# Designing a minibinder against S-adenosylmethionine decarboxylase

The binder covered a sheet of β-strands on S-adenosylmethionine decarboxylase, together with the neighbouring loops. This surface mixes aromatic and aliphatic side chains with polar and acidic ones. All structures and outcomes here were computed by a predictive model rather than measured, and real binding may differ.

Target sequence: MWGQHLILDLGDCDREAIKDPNRIRRFSSDLVDAIDMKAFGDPVLEHFATHDPQASGYTLVQLIETSNITAHFAEQSGDVYLDVFSCRAFPEEKAIAVCEKYFAPRHIKRTSLMRGTQRTPASNAA

Starting binder, a helical protein of 65 residues: SPGERMVSALEDEFRRMRQTEFYAEDPEGVRANIDHAFEDVVASAGINPEEIESLRRRVVEALSQ

Co-folded model of the target and the binder:
Amino acid sequence: MWGQHLILDLGDCDREAIKDPNRIRRFSSDLVDAIDMKAFGDPVLEHFATHDPQASGYTLVQLIETSNITAHFAEQSGDVYLDVFSCRAFPEEKAIAVCEKYFAPRHIKRTSLMRGTQRTPASNAA
Amino acid sequence: SPGERMVSALEDEFRRMRQTEFYAEDPEGVRANIDHAFEDVVASAGINPEEIESLRRRVVEALSQ
Repeated sequence: MWGQHLILDLGDCDREAIKDPNRIRRFSSDLVDAIDMKAFGDPVLEHFATHDPQASGYTLVQLIETSNITAHFAEQSGDVYLDVFSCRAFPEEKAIAVCEKYFAPRHIKRTSLMRGTQRTPASNAA
Repeated sequence: SPGERMVSALEDEFRRMRQTEFYAEDPEGVRANIDHAFEDVVASAGINPEEIESLRRRVVEALSQ
């Protein structure tokens, strides 16, 4: 078991917000602060235009010393798929509040997991 | 491509992290963090199979340095 993994599926977000790379960069900075961590370097942000329009949109990676934040912004559906992975505990409710502030999702699906690279062979035996 | 630019940025960030006192104190933590970030990029970005394989090789090589 490696760490705490928060998975947030944000549904039907503000369409202008999820297509705005400057807003996404500000979101990354505020999220890092909200979970009481320090960013390492600038957020990495690229727009993916794929043959599947449901997959087109920005992808964000923000490295942190013991953590990372990744998000995919699906511009056609208005959905955001966010992962916060950390080897240290962090306040999940504060992460959710930042998502609400920046993207105004109509729906949020929250999944909280423990992760590790050798983590699942025994549990998968069931 | 966007995937190539993203991996290049991650390679540059790893190089900079290796030069910090944080890396000197916890090199395994830095490596694990970058590995997880790459896994999430591949899973979330919806890129084609040939590009995924090429990018995976680059990340493995960078983490082996």

Each mutant made two changes to the template, meaning the best binder so far, and was compared with it.

## M17I and F22N

Binder M17, in helix 1, lay against target F40, and binder F22, in helix 2, against target E65. The M17I/F22N mutant underperformed in silico. It could not be placed reliably on the target, so no contacts explained the result.

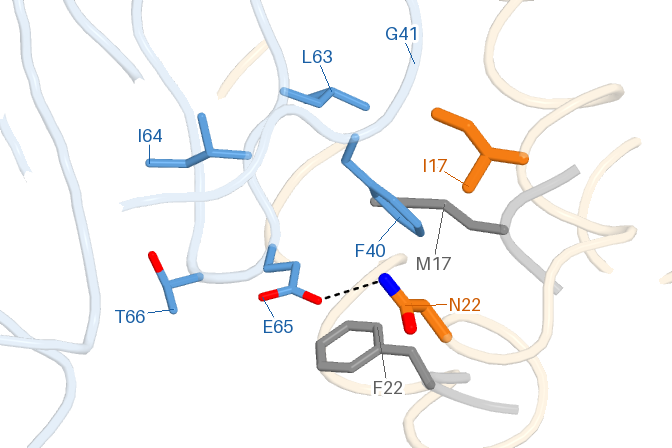
M17I and F22N near target F40 and E65, with old side chains gray, new ones orange and target residues blue. In every panel, a dashed line is a polar contact in that particular model; the text counts only contacts that most of the models share.

## T20V and S44A

These changes removed hydroxyls from binder T20, a loop residue touching target F40, and binder S44, which met target H72 from helix 3. By the score, the mutant was inferior. Its position on the target was uncertain, leaving the cause open.

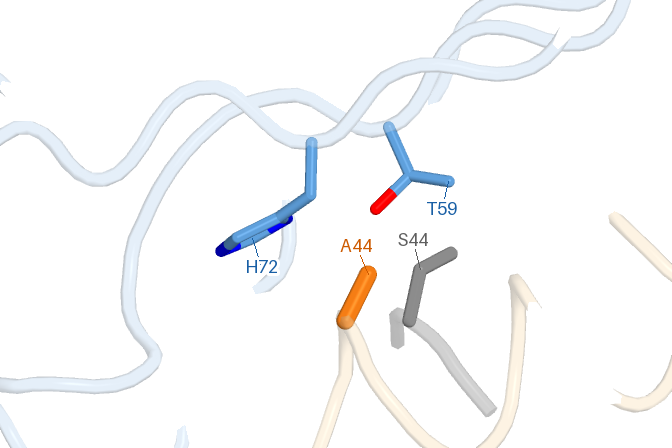
S44A beside target T59 and H72.

## E13L and A45S

Binder E13, in helix 1, rested on target L63, and the binder's loop residue A45 on target F48. With E13L and A45S, the mutant far outperformed the starting design in silico and became the template.

The new leucine touched both F40 and L63 of the target, while the serine kept target F48 and hydrogen-bonded to target T59. Binder M17, N33 and V41 also gained contacts with target E65, T66 and T59, respectively. Leucine probably suited the hydrophobic patch better than a carboxylate, and serine added a polar bond with little bulk, but their contributions were not separated.

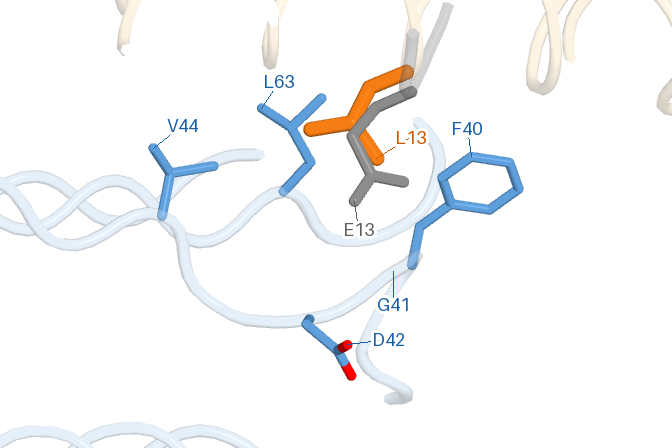
E13L beside target F40, V44 and L63.

## P2A and A62V

Binder P2 touched target H47 and F48 from the start of helix 1, whereas binder A62, in helix 4, had no consistent partner. The P2A/A62V mutant was about level by the score, and the template stayed. The alanine kept only target F48 and the valine made no lasting contact, suggesting that touching target H47 mattered little.

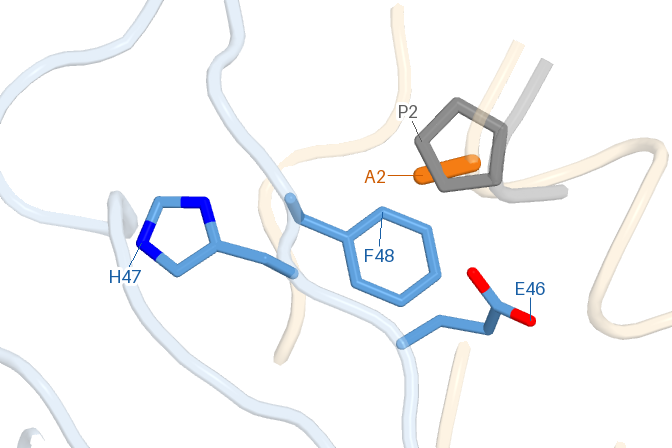
P2A beside target E46, H47 and F48.

## P2A and H36Q

P2A was next paired with H36Q, which replaced a helix 3 histidine lying against target F85. This mutant underperformed in silico. The alanine again kept target F48, but the glutamine left target F85 and only grazed target R115. Since P2A had seemed harmless, losing the ring-to-ring contact was the likelier cause.

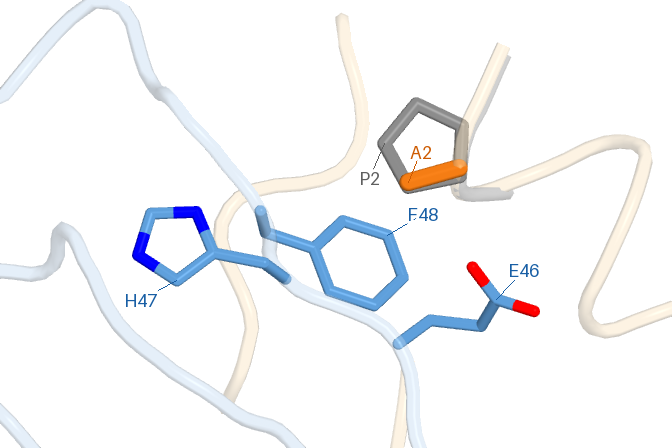
P2A near target H47 and F48.

## N33S and S44T

Binder N33, in helix 3, nestled against target T66, S67 and N68, hydrogen-bonding to the last two; binder S44 touched target H72. Combining N33S with S44T gave a far inferior mutant by the score.

The threonine kept target H72. The serine still touched target S67, but only its backbone hydrogen bond to target N68 survived. A shorter side chain probably could not sustain the full network.

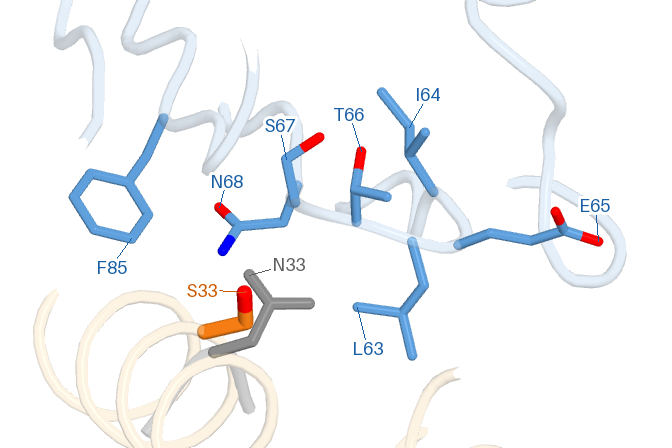
N33S beside target T66, S67 and N68.

## M6F and M17V

Binder M6 spread across target V44, E46, F48, T59 and V61, while binder M17 reached target F40 and E65. In silico, the M6F/M17V mutant underperformed badly. No dependable model of the complex emerged. A rigid ring and a short, branched side chain may have fitted less readily than flexible methionines.

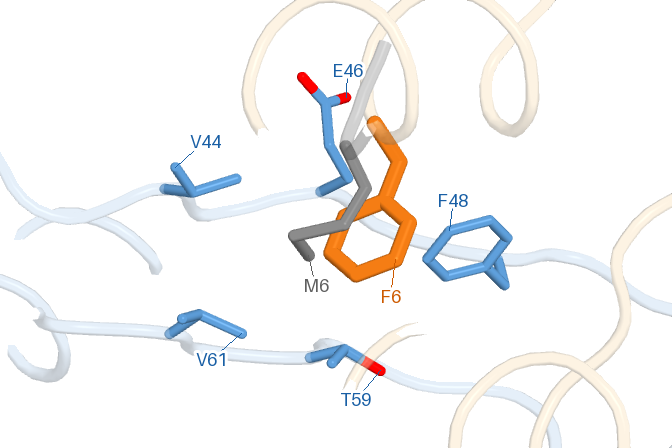
M6F among target V44, E46, F48, T59 and V61.

## N33Y and A37Q

These changes enlarged binder N33, with its hydrogen bonds to target S67 and N68, and binder A37, which also touched target N68. The result was far inferior by the score. Crowding around target N68 was a plausible cause, though the placement was too uncertain to show it.

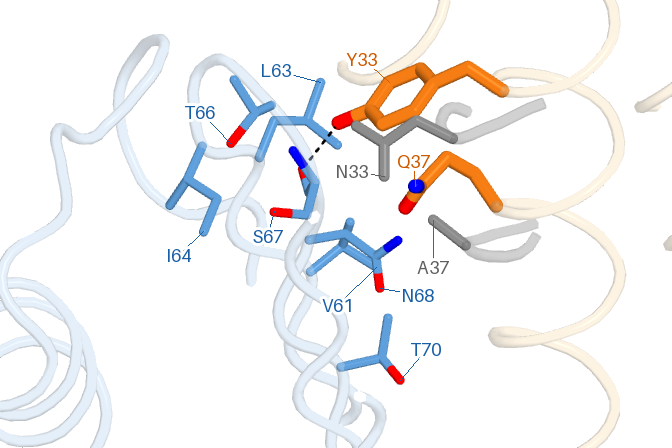
N33Y and A37Q near target T66, S67 and N68.

## M17Y and I34N

M17Y replaced the methionine contacting target F40 and E65, and I34N a helix 3 isoleucine resting on target L63. The mutant underperformed the template in silico.

The tyrosine lay against target F40 and L63 and hydrogen-bonded to the backbone of target I64 and T66. However, the asparagine scarcely reached target L63, and binder M6 lost target F48. The loss of hydrophobic packing may have outweighed the new bonds.

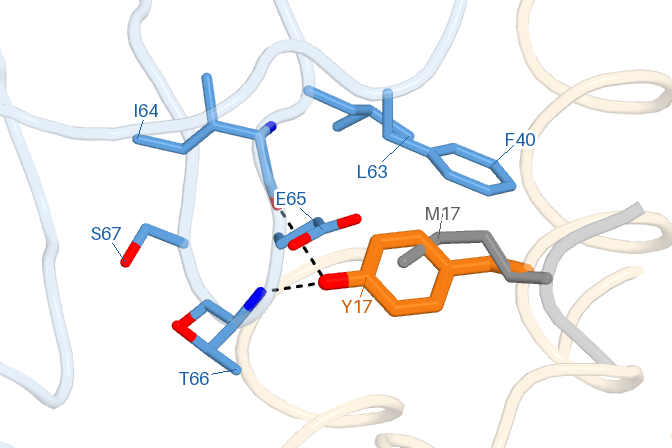
M17Y near target F40, L63, I64 and T66.

## F22A and S44T

F22A removed the ring touching target E65, and S44T added a methyl group to the serine beside target H72. This mutant was superior by the score, and both changes entered the template.

Each position kept its partner, and binder V41 gained target F48, so the contacts explained little; a subtle adjustment of fit was possible. The tolerance of threonine here also pointed to N33S as the problem in the earlier pairing.

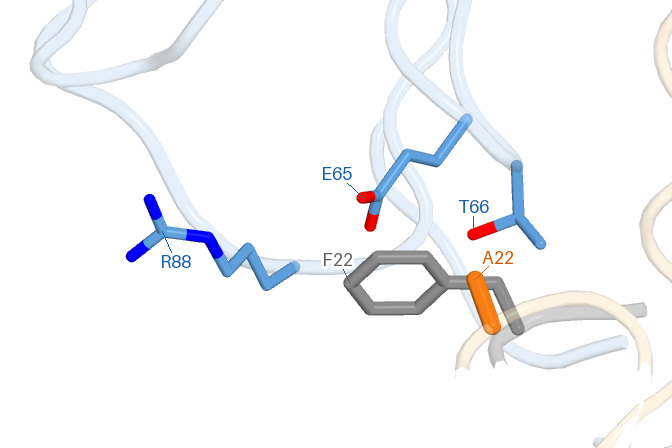
F22A beside target E65, T66 and R88.

## A32L and N33Y

Binder A32 had no regular partner, while binder N33 now hydrogen-bonded to the backbone of target E65, S67 and N68, and to the N68 side chain. The A32L/N33Y mutant underperformed by a wide margin in silico.

The leucine found no partner either. The tyrosine still lay along target T66 to N68, but traded the network for a bond to the backbone of target I64. Bulk apparently could not replace an amide that both donates and accepts hydrogen bonds.

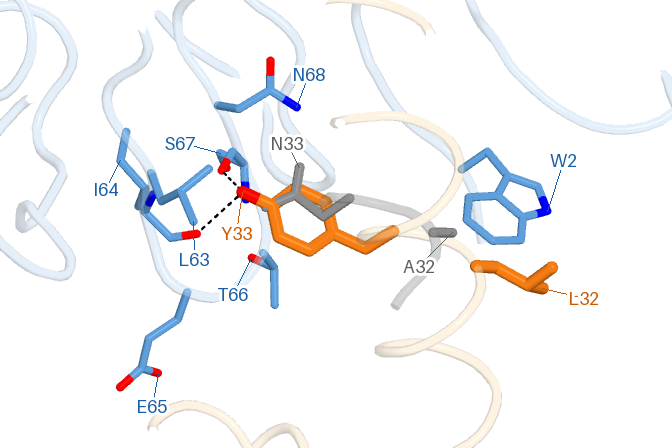
N33Y and A32L with target W2, I64, S67 and N68.

## L13F and V41Q

Binder L13 covered target F40 and L63, and binder V41, in helix 3, met target F48 and T59. By the score, L13F with V41Q was greatly inferior. The phenylalanine kept both partners, whereas the glutamine only brushed target T59 and H72. Losing the compact, nonpolar valine seemed the likelier cause, although the larger ring may have contributed.

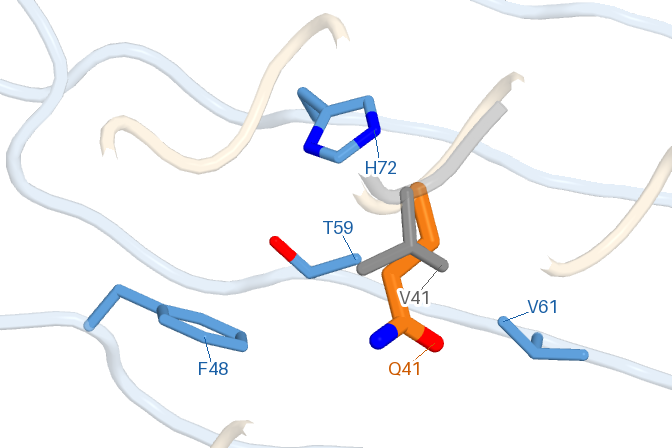
V41Q near target F48, T59 and H72.

## L10S and I34T

Binder L10 only skimmed target V61, and binder I34 rested on target L63. The L10S/I34T mutant heavily underperformed in silico. Its docking position was unresolved. Smaller, polar residues may have weakened the binder's own core as well as its interface.

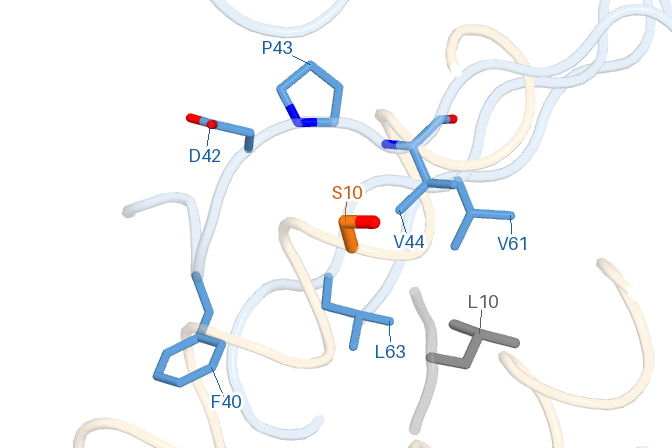
L10S, with the mutant superimposed on the earlier design's pose, near target V44, V61 and L63.

## P2A and D40R

P2A again replaced the proline touching target H47 and F48. D40R replaced a helix 3 aspartate that hydrogen-bonded to target T70 but sat near the likewise negative target D83. The mutant outperformed the template in silico, and both changes were kept.

The arginine lay against target T70 and formed a salt bridge with target D83, while the alanine kept target F48. Binder T44 shifted from target H72 to Y81, and binder S45 picked up target H72. Given the earlier P2A results, turning repulsion into attraction was the probable benefit.

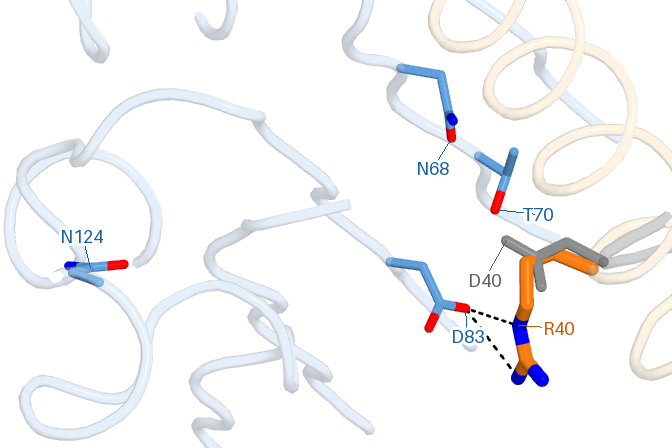
D40R beside target N68, T70 and D83.

## N33S and S45E

Binder N33 now hydrogen-bonded to target N68 and the backbone of target I64, E65 and S67. Binder S45 touched target F48 and H72 and bonded to target T59. The N33S/S45E mutant proved far inferior by the score.

The new serine kept bonds to target S67 and N68 only. The glutamate lost its predecessor's contacts and approached the negative target D52. Both the thinner network and charge repulsion may have hurt.

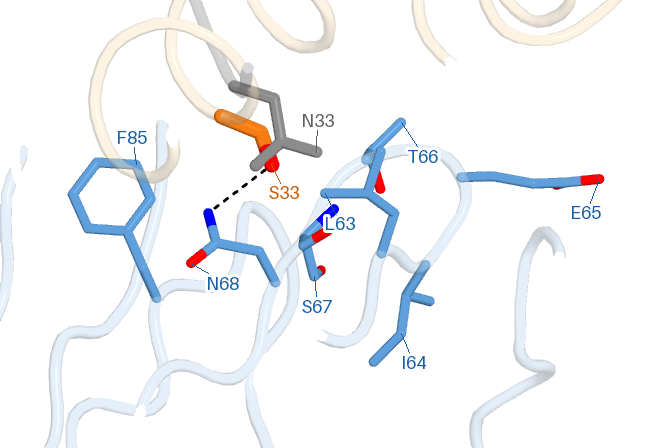
N33S near target I64, E65, S67 and N68.

## V41M and N48T

Binder V41 sat against target T59, and the binder's loop residue N48 lightly touched target H51. In silico, V41M with N48T underperformed severely. The methionine met target V61 instead, the threonine remained marginal, and binder P49 lost target H51. As with glutamine, a longer side chain at position 41 may have fitted poorly.

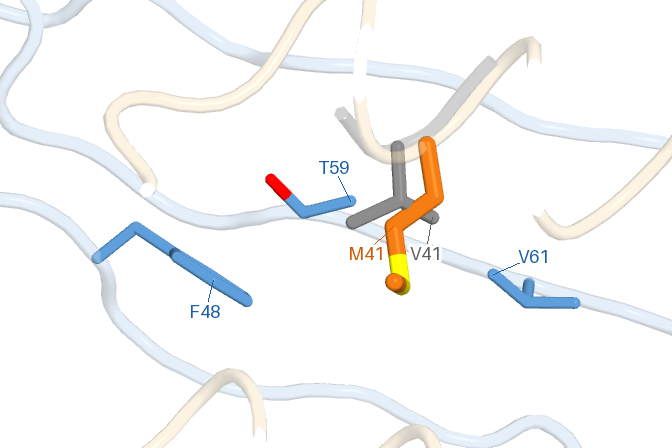
V41M beside target F48, T59 and V61.

## The final design: P2A, E13L, F22A, D40R, S44T and A45S

The best design was the template established by P2A and D40R, far superior to the start by the score, with a confidently predicted interface.

Final sequence: SAGERMVSALEDLFRRMRQTEAYAEDPEGVRANIDHAFERVVATSGINPEEIESLRRRVVEALSQ

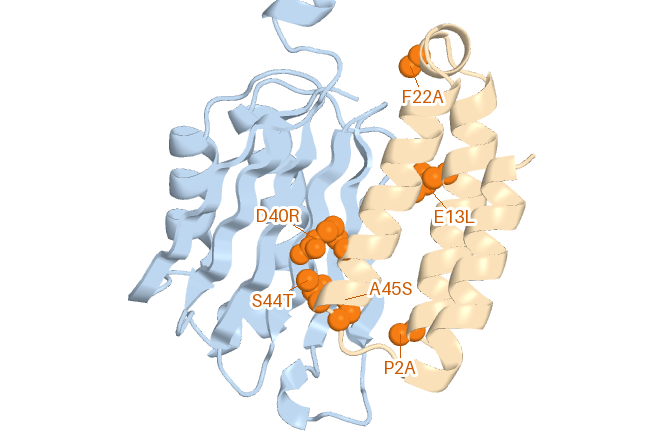
The final complex, with the target pale blue, the binder pale orange and side chains that differ from the start as orange spheres.

## What this target wants from a binder

The predictions favored nonpolar cover for the sheet and its bordering loop: flexible binder M6 across target V44, F48 and V61, binder L13 and M17 on target F40, binder I34 on target L63, and compact binder V41 on target T59.

They also favored matched polar groups. Binder N33 supplied an amide for the target stretch from I64 to N68, binder R40 a positive charge for target D83, and binder S45 a small hydroxyl for target T59. Binder H36 offered a ring to target F85.

Because changes came in pairs, lessons about single positions remained inferences. On that basis, the predictions argued against replacing binder N33, M6 or M17, making binder positions 10 and 34 polar, lengthening position 41, or placing acidic side chains near target D83, D52 or the F40/L63 patch.